# Side-chain substitutions in a minibinder against a bacterial anti-sigma factor antagonist

The binder covered a largely nonpolar, helical surface of a bacterial anti-sigma factor antagonist, bordered by lysine and arginine side chains. All structures and binding outcomes here were computational predictions, with none measured experimentally.

Target sequence: MMFSKTVEGDAIRIEISGQLDSMTAPELRPSFEALLQENPKRIVLDLSGLRLIDSSGVGAIVSLFKQVRAAGGAFEVVGVQGQPRSIFQVLRLDRVFNIA

Starting binder, 93 residues: SSSSLSPKEILEKAKRLLRKAVESLENGDEEAEEDFEDLEEFLEKNNLDYIIRLIREYKESVKKGKRISGKEFLENIEDIMDVQYIEEVEEQQ

This is the structural model for those sequences.
């Protein structure tokens, strides 16, 4: 699992690739906590490199989404494909995240 | 009991049933299967059936000896229910 953060204008772009599951999701928590302390105005979460996700991974993303939105920030998910796309569709998160 | 629960009351009852079922499974209680049946029945009747897939994956994970903590699972699934509830309320306005 690879994580990167880039400031792009008024947005912070977060890239996650590989596998996001109960074994790897805890690796994101310090980074997500630090991100939330910045009170970001807009997050673009790029999942184009994500190959596998389970409910732990979904939970980590949903938790971040909730906290960014509760603080008034915007949150977008882009590039989701393959197994992660199927999981988001089953959980009706495609509507929450506006995924085509 | 109430047969006409508000959307918020439905969400909170679903969370209570979920917590009860996860606790009984984690403790090895013999009523665990009944608790999951009660939970799944309530979810089905209240248009929360999309959650049942996550519940069955969790039960299978515990059965195989690979698992997340029950508390972590609860936090994750309750967050999913929260965002779905918010989205559905907004669509009905």
């Amino acid at each position: 699992m690879m994580f990167s953060k880039t400031v792009e204008g008024d947005a912070i772009r977060i890239e996650i690739s590989g596998q996001l599951d109960s074994m790897t999701a805890p690796e994101l928590r310090p980074s997500f906590e630090a991100l939330l302390q910045e009170n970001p105005k807009r997050i673009v979460l790029d999942l184009s490199g994500l190959r596998l996700i389970d409910s732990s991974g979904v939970g980590a993303i949903v938790s971040l989404f909730k906290q960014v939105r509760a603080a008034g920030g915007a949150f977008e998910v882009v590039g989701v494909q393959g197994q992660p796309r199927s999981i988001f569709q089953v959980l009706r998160l495609d509507r929450v995240f506006n995924i085509a | 009991s109430s047969s006409s629960l508000s959307p918020k009351e439905i969400l909170e009852k679903a969370k209570r049933l979920l917590r009860k079922a996860v606790e009984s499974l984690e403790n090895g209680d013999e009523e665990a299967e009944e608790d999951f049946e009660d939970l799944e029945e309530f979810l089905e009747k209240n248009n929360l059936d999309y959650i049942i897939r996550l519940i069955r994956e969790y039960k299978e994970s515990v059965k195989k000896g690979k698992r997340i903590s029950g508390k972590e699972f609860l936090e994750n699934i309750e967050d999913i229910m929260d965002v779905q509830y918010i989205e559905e309320v907004e669509e009905q306005q």

Binder helix 4 lay across target V58, G59, V62, F65 and V96 and formed salt bridges with R29 and K66, while helix 3 met target L91 and R92. Substitutions were made in the binder, each time in the best design so far, called the template.

## Design 1: N76H

N76, in helix 4, rested against target G59. With N76H introduced, the predicted interaction remained about the same, and the template was kept. Histidine additionally reached target S56, to no evident benefit.

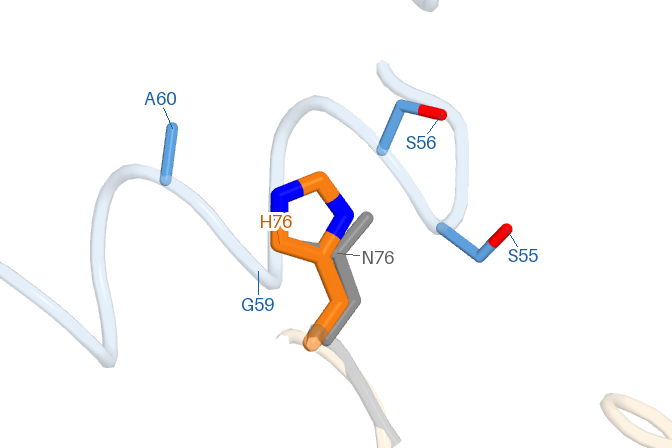
N76H near target S55, S56, G59 and A60, with the old side chain gray, the new one orange and target residues blue. Each close-up shows one of several predicted models, with close polar atoms joined by dashes; only those that persist from model to model count as bonds in the text.

## Design 2: N76L, V83W and E88Q

In helix 4, N76 touched target G59, V83 met V62, F65, K66 and V96, and E88 had no stable partner. The triple variant came out behind the template in the prediction and was dropped. L76 added target V58 and V62, W83 kept valine's partners, and Q88 remained unengaged. Binder E57 gained a hydrogen bond to the target S55 backbone, but binder I80, D82 and Q84 each lost an interaction. The larger side chains may have disturbed the seating of the helix, although no single substitution could be blamed.

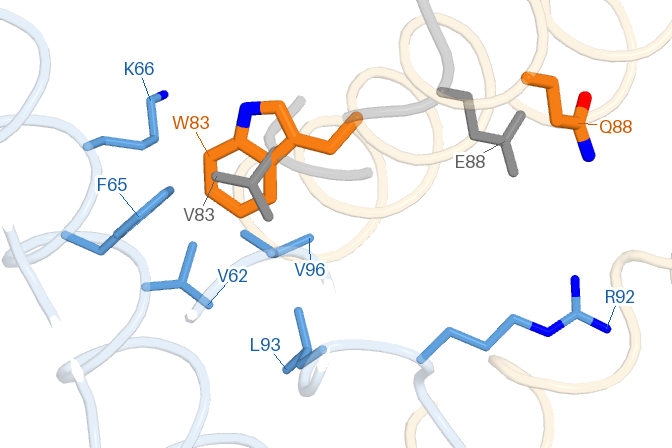
V83W and E88Q with target V62, F65, K66, R92, L93 and V96.

## Design 3: N76I, D79P and E91D

N76 contacted target G59, D79 formed a salt bridge with K66, and E91 grazed R95. Against the template, this variant ranked lower for predicted binding and was discarded. I76 shifted to target S55 and S56, P79 only brushed V62 and K66, and D91 had no lasting contact. Binder E87 gained a salt bridge to target R69, while E72 lost its bridge to R29. Proline within helix 4 was a plausible liability, but its effect was not isolated.

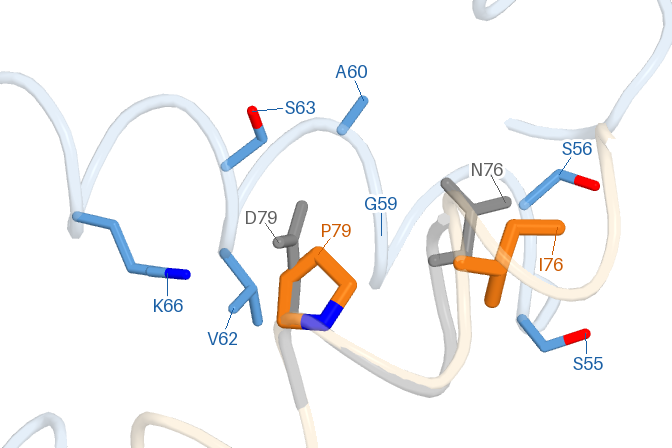
N76I and D79P with target S55, S56, G59, V62, S63 and K66.

## Design 4: D79N

The carboxylate of D79 paired with target K66. D79N left modelled binding essentially unaltered, so the template stood. Asparagine hydrogen-bonded to K66, suggesting that a neutral acceptor of similar size was sufficient. The bridge from binder E72 to target R29 disappeared without evident cost.

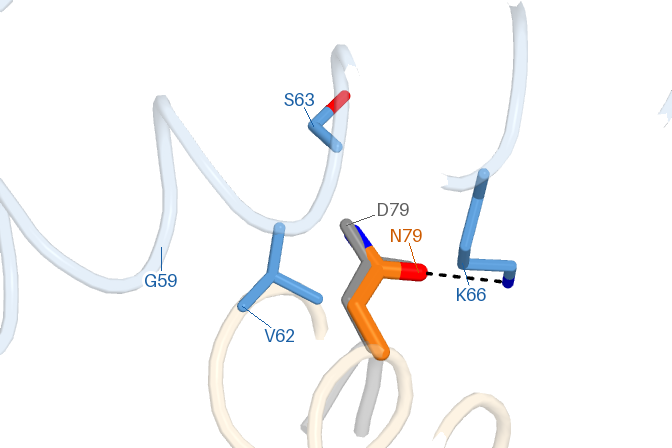
D79N with target G59, V62, S63 and K66.

## Design 5: V83W

V83 sat among target V62, F65, K66 and V96. On its own, V83W appeared highly detrimental to predicted binding and was rejected. The binder could no longer be placed reliably on the target, probably because the indole was too large for this site. Why the same substitution was less damaging within design 2 was unclear.

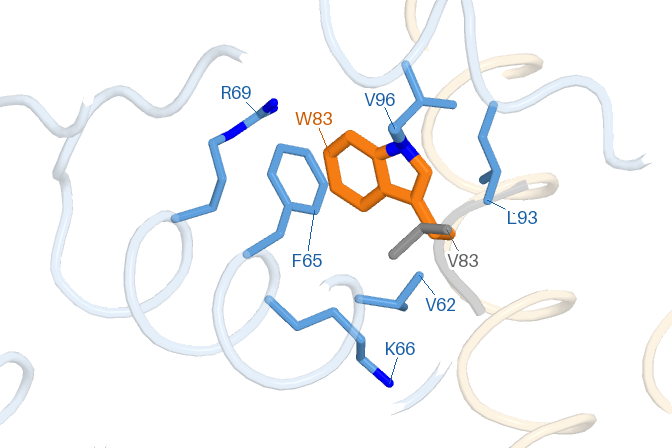
V83W with target V62, F65, K66, R69, L93 and V96.

## Design 6: L54P

L54, in helix 3, lay against target L91. Once L54P was introduced, the predicted interaction strengthened, and this design became the template. Proline retained the L91 contact. Binder N47 gained a hydrogen bond to target R92 and I80 reached L93, while Q84 lost its bond to the L91 backbone. The compact, nonpolar ring may have let helix 3 settle more favorably.

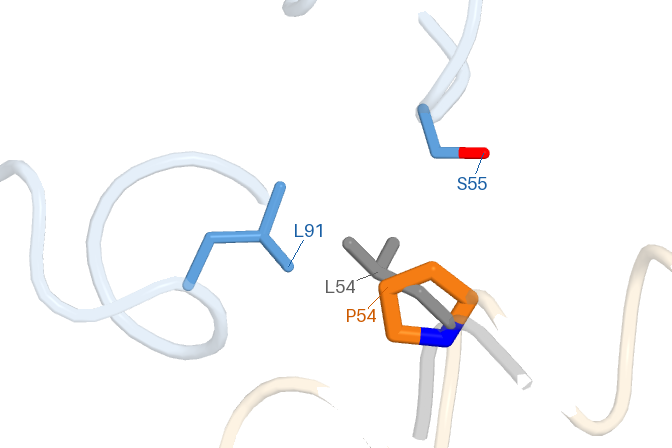
L54P with target S55 and L91.

## Design 7: E87Y

E87, late in helix 4, leaned on target R95 and V96. E87Y was predicted to come out level with the template and was not adopted. Tyrosine kept the same partners, while binder E91 lost a salt bridge to R95. This edge position apparently did not require a charge.

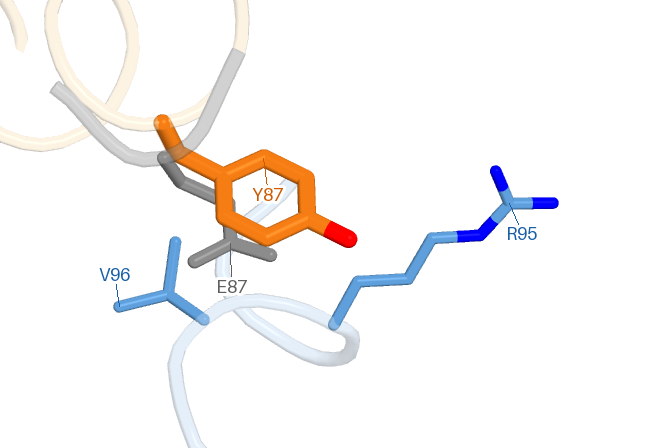
E87Y with target R95 and V96.

## Design 8: D79W

D79 still lay against target K66 in a salt bridge. The D79W variant ranked far below the template for computed binding and was set aside. Tryptophan touched target V62, F65 and K66, but the binder shifted, losing the contacts of N47 with the R92 backbone linkage, of I80 with V58, and of D82 as a salt bridge with K66. Since asparagine had been tolerated, bulk was a likelier cause than loss of charge.

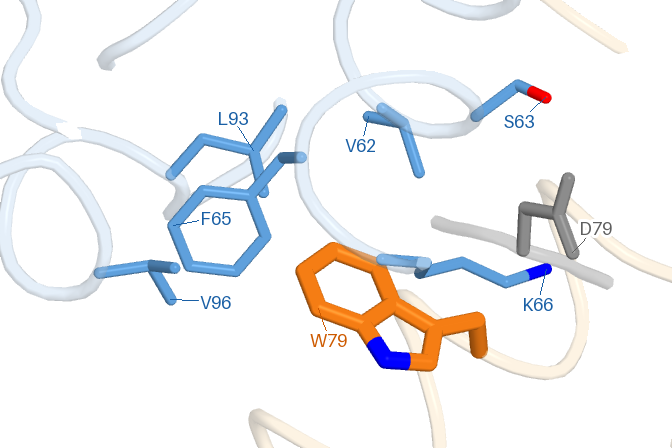
D79W with target V62, S63, F65, K66, L93 and V96.

## Design 9: Y50I

Y50, in helix 3, rested on target L91 and R92. Y50I produced much weaker predicted binding, and tyrosine was retained. Isoleucine kept those partners and added V90, with further gains at binder V83 and Q84. However, target R92 lost its hydrogen bonds with binder N47 and its salt bridge with D49. The flat aromatic ring may have held the arginine in place for these interactions.

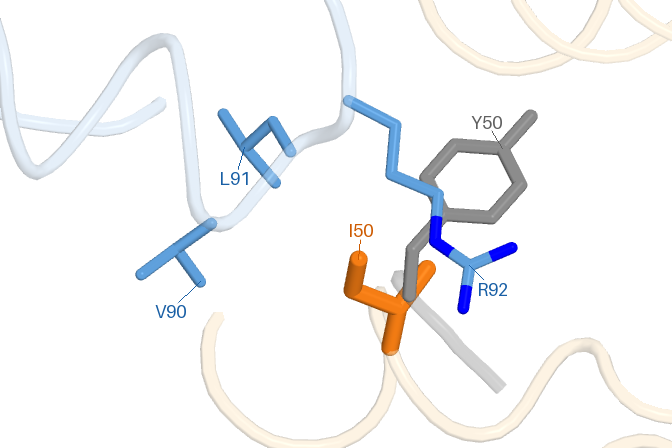
Y50I with target V90, L91 and R92.

## Design 10: Q84N

In the template, Q84 of helix 4 only skimmed target R92 and V96. Q84N appeared beneficial to modelled binding and was carried forward. Asparagine hydrogen-bonded to the target L91 backbone and to R95, and lay against R92. Binder E88 gained a salt bridge to R95, while I80 lost contact with L93. The shorter side chain probably positioned its amide better for this stretch of the target.

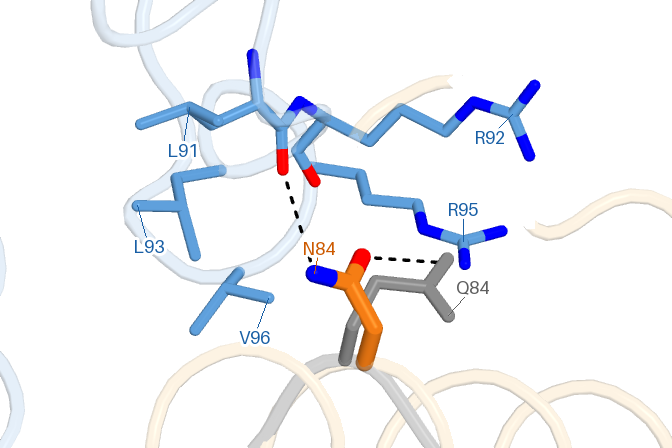
Q84N with target L91, R92, L93, R95 and V96.

## Design 11: E12K, F73H and N76H

Neither E12, in helix 1, nor F73, in helix 4, had a persistent target contact, while N76 touched G59. With all three substitutions, the computed interaction strengthened, giving a new template. K12 made no steady contact, H73 grazed target S56, and H76 met G59 and A60. These modest changes did not explain the gain or identify its source.

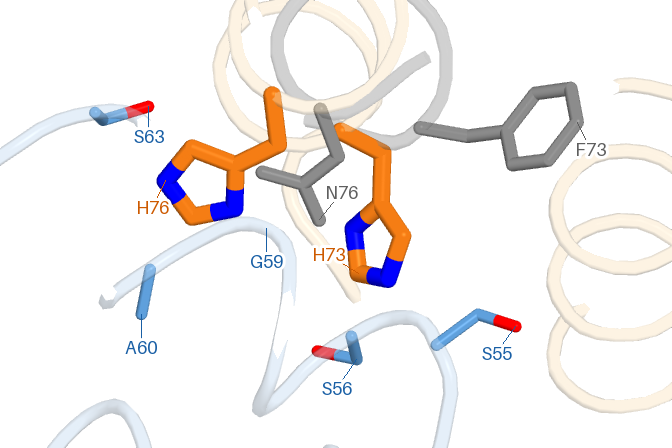
N76H and F73H with target S55, S56, G59, A60 and S63.

## Design 12: V83A

V83 now rested on target V62 and F65. V83A fell behind the template in the prediction and was not kept. Alanine only brushed target V62, L93 and V96. Together with the tryptophan result, this suggested a site suited to a medium-sized nonpolar side chain.

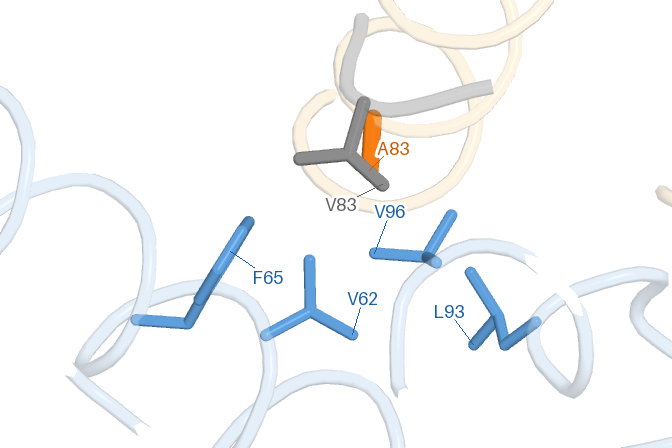
V83A with target V62, F65, L93 and V96.

## Design 13: E75K

E75, in helix 4, made marginal contact with target S63. The E75K variant ranked about equally for predicted binding, leaving the template unchanged. Lysine touched S63 just as lightly, so the position was probably too peripheral for charge reversal to matter.

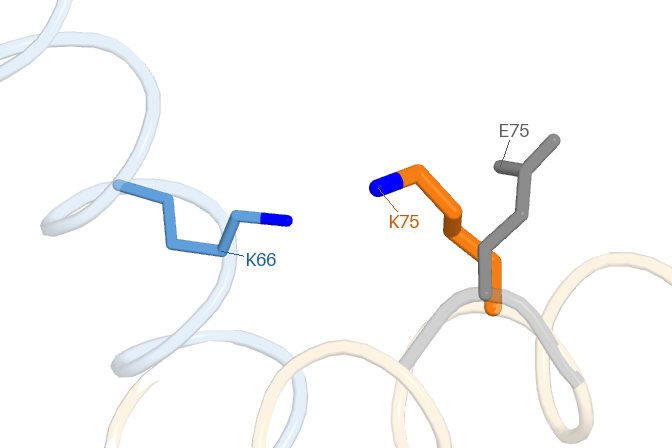
E75K with target K66.

## Design 14: D49A

D49, in helix 3, formed a salt bridge with target R92. D49A yielded essentially unaltered predicted binding and was not carried forward. Alanine had no stable target contact. The bridge thus seemed dispensable, and its loss alone was unlikely to account for the Y50I result.

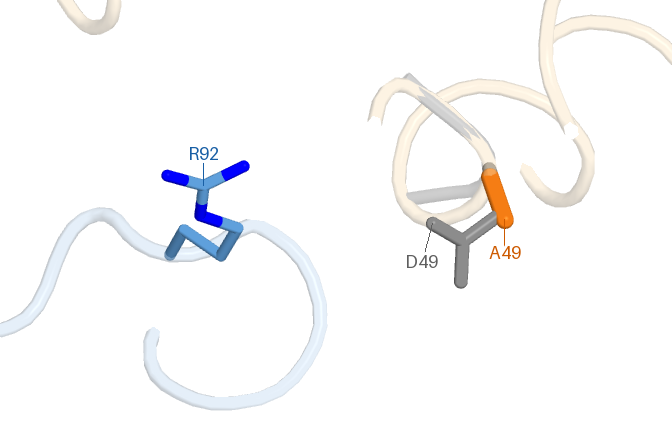
D49A with target R92.

## Design 15: P54Q

P54 lay against target S55 and L91. P54Q appeared strongly detrimental in the model, and proline stayed. Glutamine touched only L91. Binder E57 lost its hydrogen bond to the target S55 backbone and moved away from the like-charged D54, and H76 lost contact with A60. A flexible, polar side chain probably suited this spot less well than either leucine or proline.

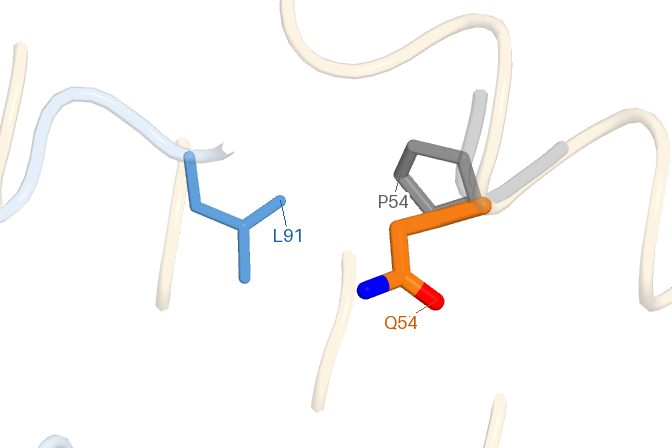
P54Q with target L91, the template overlaid on the variant.

## Design 16: H76N

H76 contacted target G59 and A60. When the original asparagine was restored, the predicted interaction strengthened, and this design became the template. N76 touched only G59, but binder loop residues R67 and I68 now reached target M23 and P26, respectively. The smaller residue may have allowed a closer approach, though only in this background, since the exchange had been neutral in design 1. The gain in design 11 therefore probably came from E12K, F73H or both.

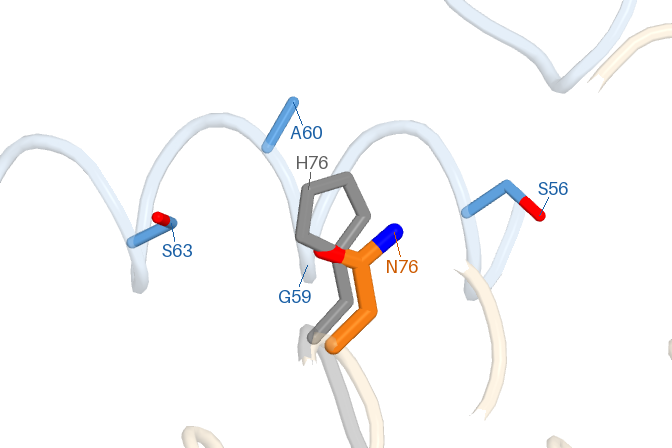
H76N with target S56, G59, A60 and S63.

## Design 17: D82E

D82, in helix 4, both lay against target K66 and formed a salt bridge with it. D82E came out far behind the template in predicted binding and was rejected. Glutamate kept the bridge but not the close packing, and binder I68 and E87 lost contact with target P26 and R95, respectively. With charge conserved, the extra methylene probably upset the spacing between helix and target.

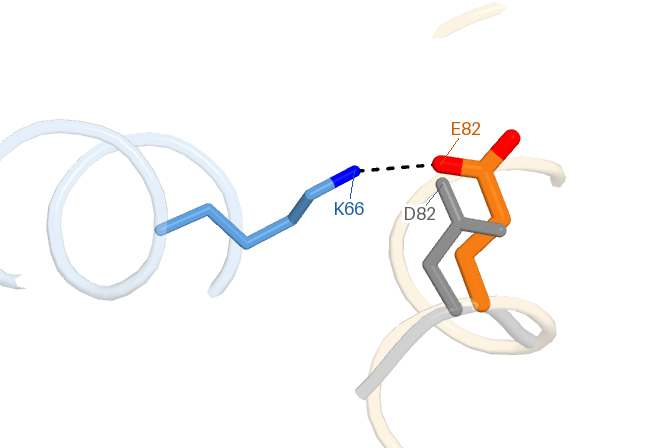
D82E with target K66.

## Design 18: N76W

N76 again faced target G59. The N76W variant ranked far lower than the template for modelled binding and was discarded. Tryptophan contacted target S56 and G59, while binder E57 lost its packing and backbone hydrogen bond with S55, along with its proximity to D54. Glycine leaves the target helix open to close approach, which the large indole probably obstructed.

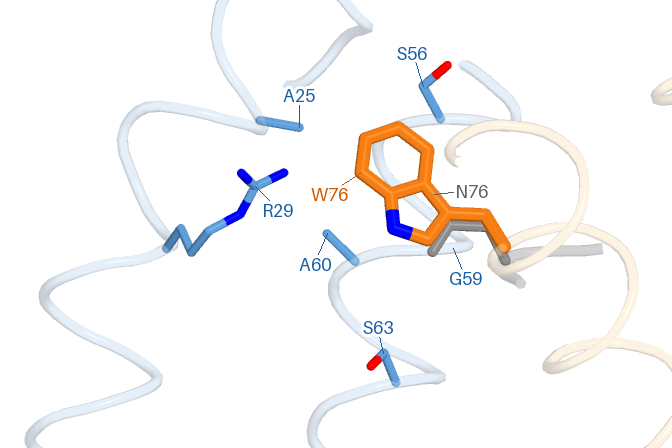
N76W with target A25, R29, S56, G59, A60 and S63.

## Resulting binder

Design 16 was the best overall, carrying E12K, L54P, F73H and Q84N. It ranked far above the starting binder for predicted binding, with a confidently modelled interface.

Final sequence: SSSSLSPKEILKKAKRLLRKAVESLENGDEEAEEDFEDLEEFLEKNNLDYIIRPIREYKESVKKGKRISGKEHLENIEDIMDVNYIEEVEEQQ

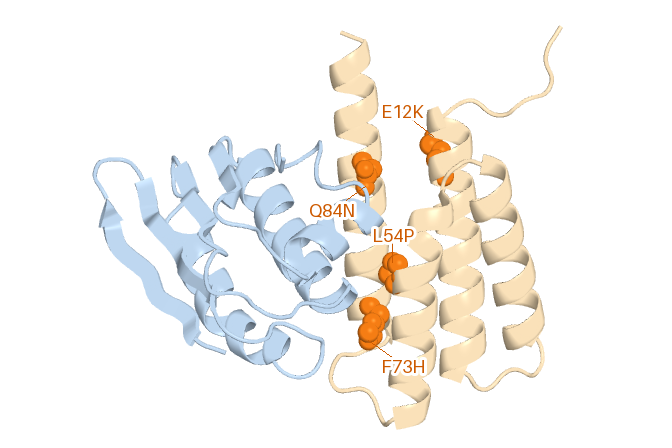
The final complex, with the target pale blue, the binder pale orange and side chains differing from the start as orange spheres.

## What the predictions favored

On binder helix 4, the predictions favored closely fitting side chains: asparagine at 76 opposite target G59, and valine at 83 against V62, F65 and V96, supported by I80, which was never varied. Target K66 was best served by short polar partners, aspartate or asparagine at binder position 79 and aspartate at 82.

Around target L91 and R92, they favored aromatic Y50, compact P54 and the short amide of N84, with N47 hydrogen-bonding to R92. Charge mattered little at binder positions 49, 75 and 87.

The substitutions to avoid, by these predictions, were tryptophan at 76, 79 or 83, alanine at 83, isoleucine at 50, glutamine at 54 and glutamate at 82. Added local contacts were no advantage when they came with losses elsewhere in the interface.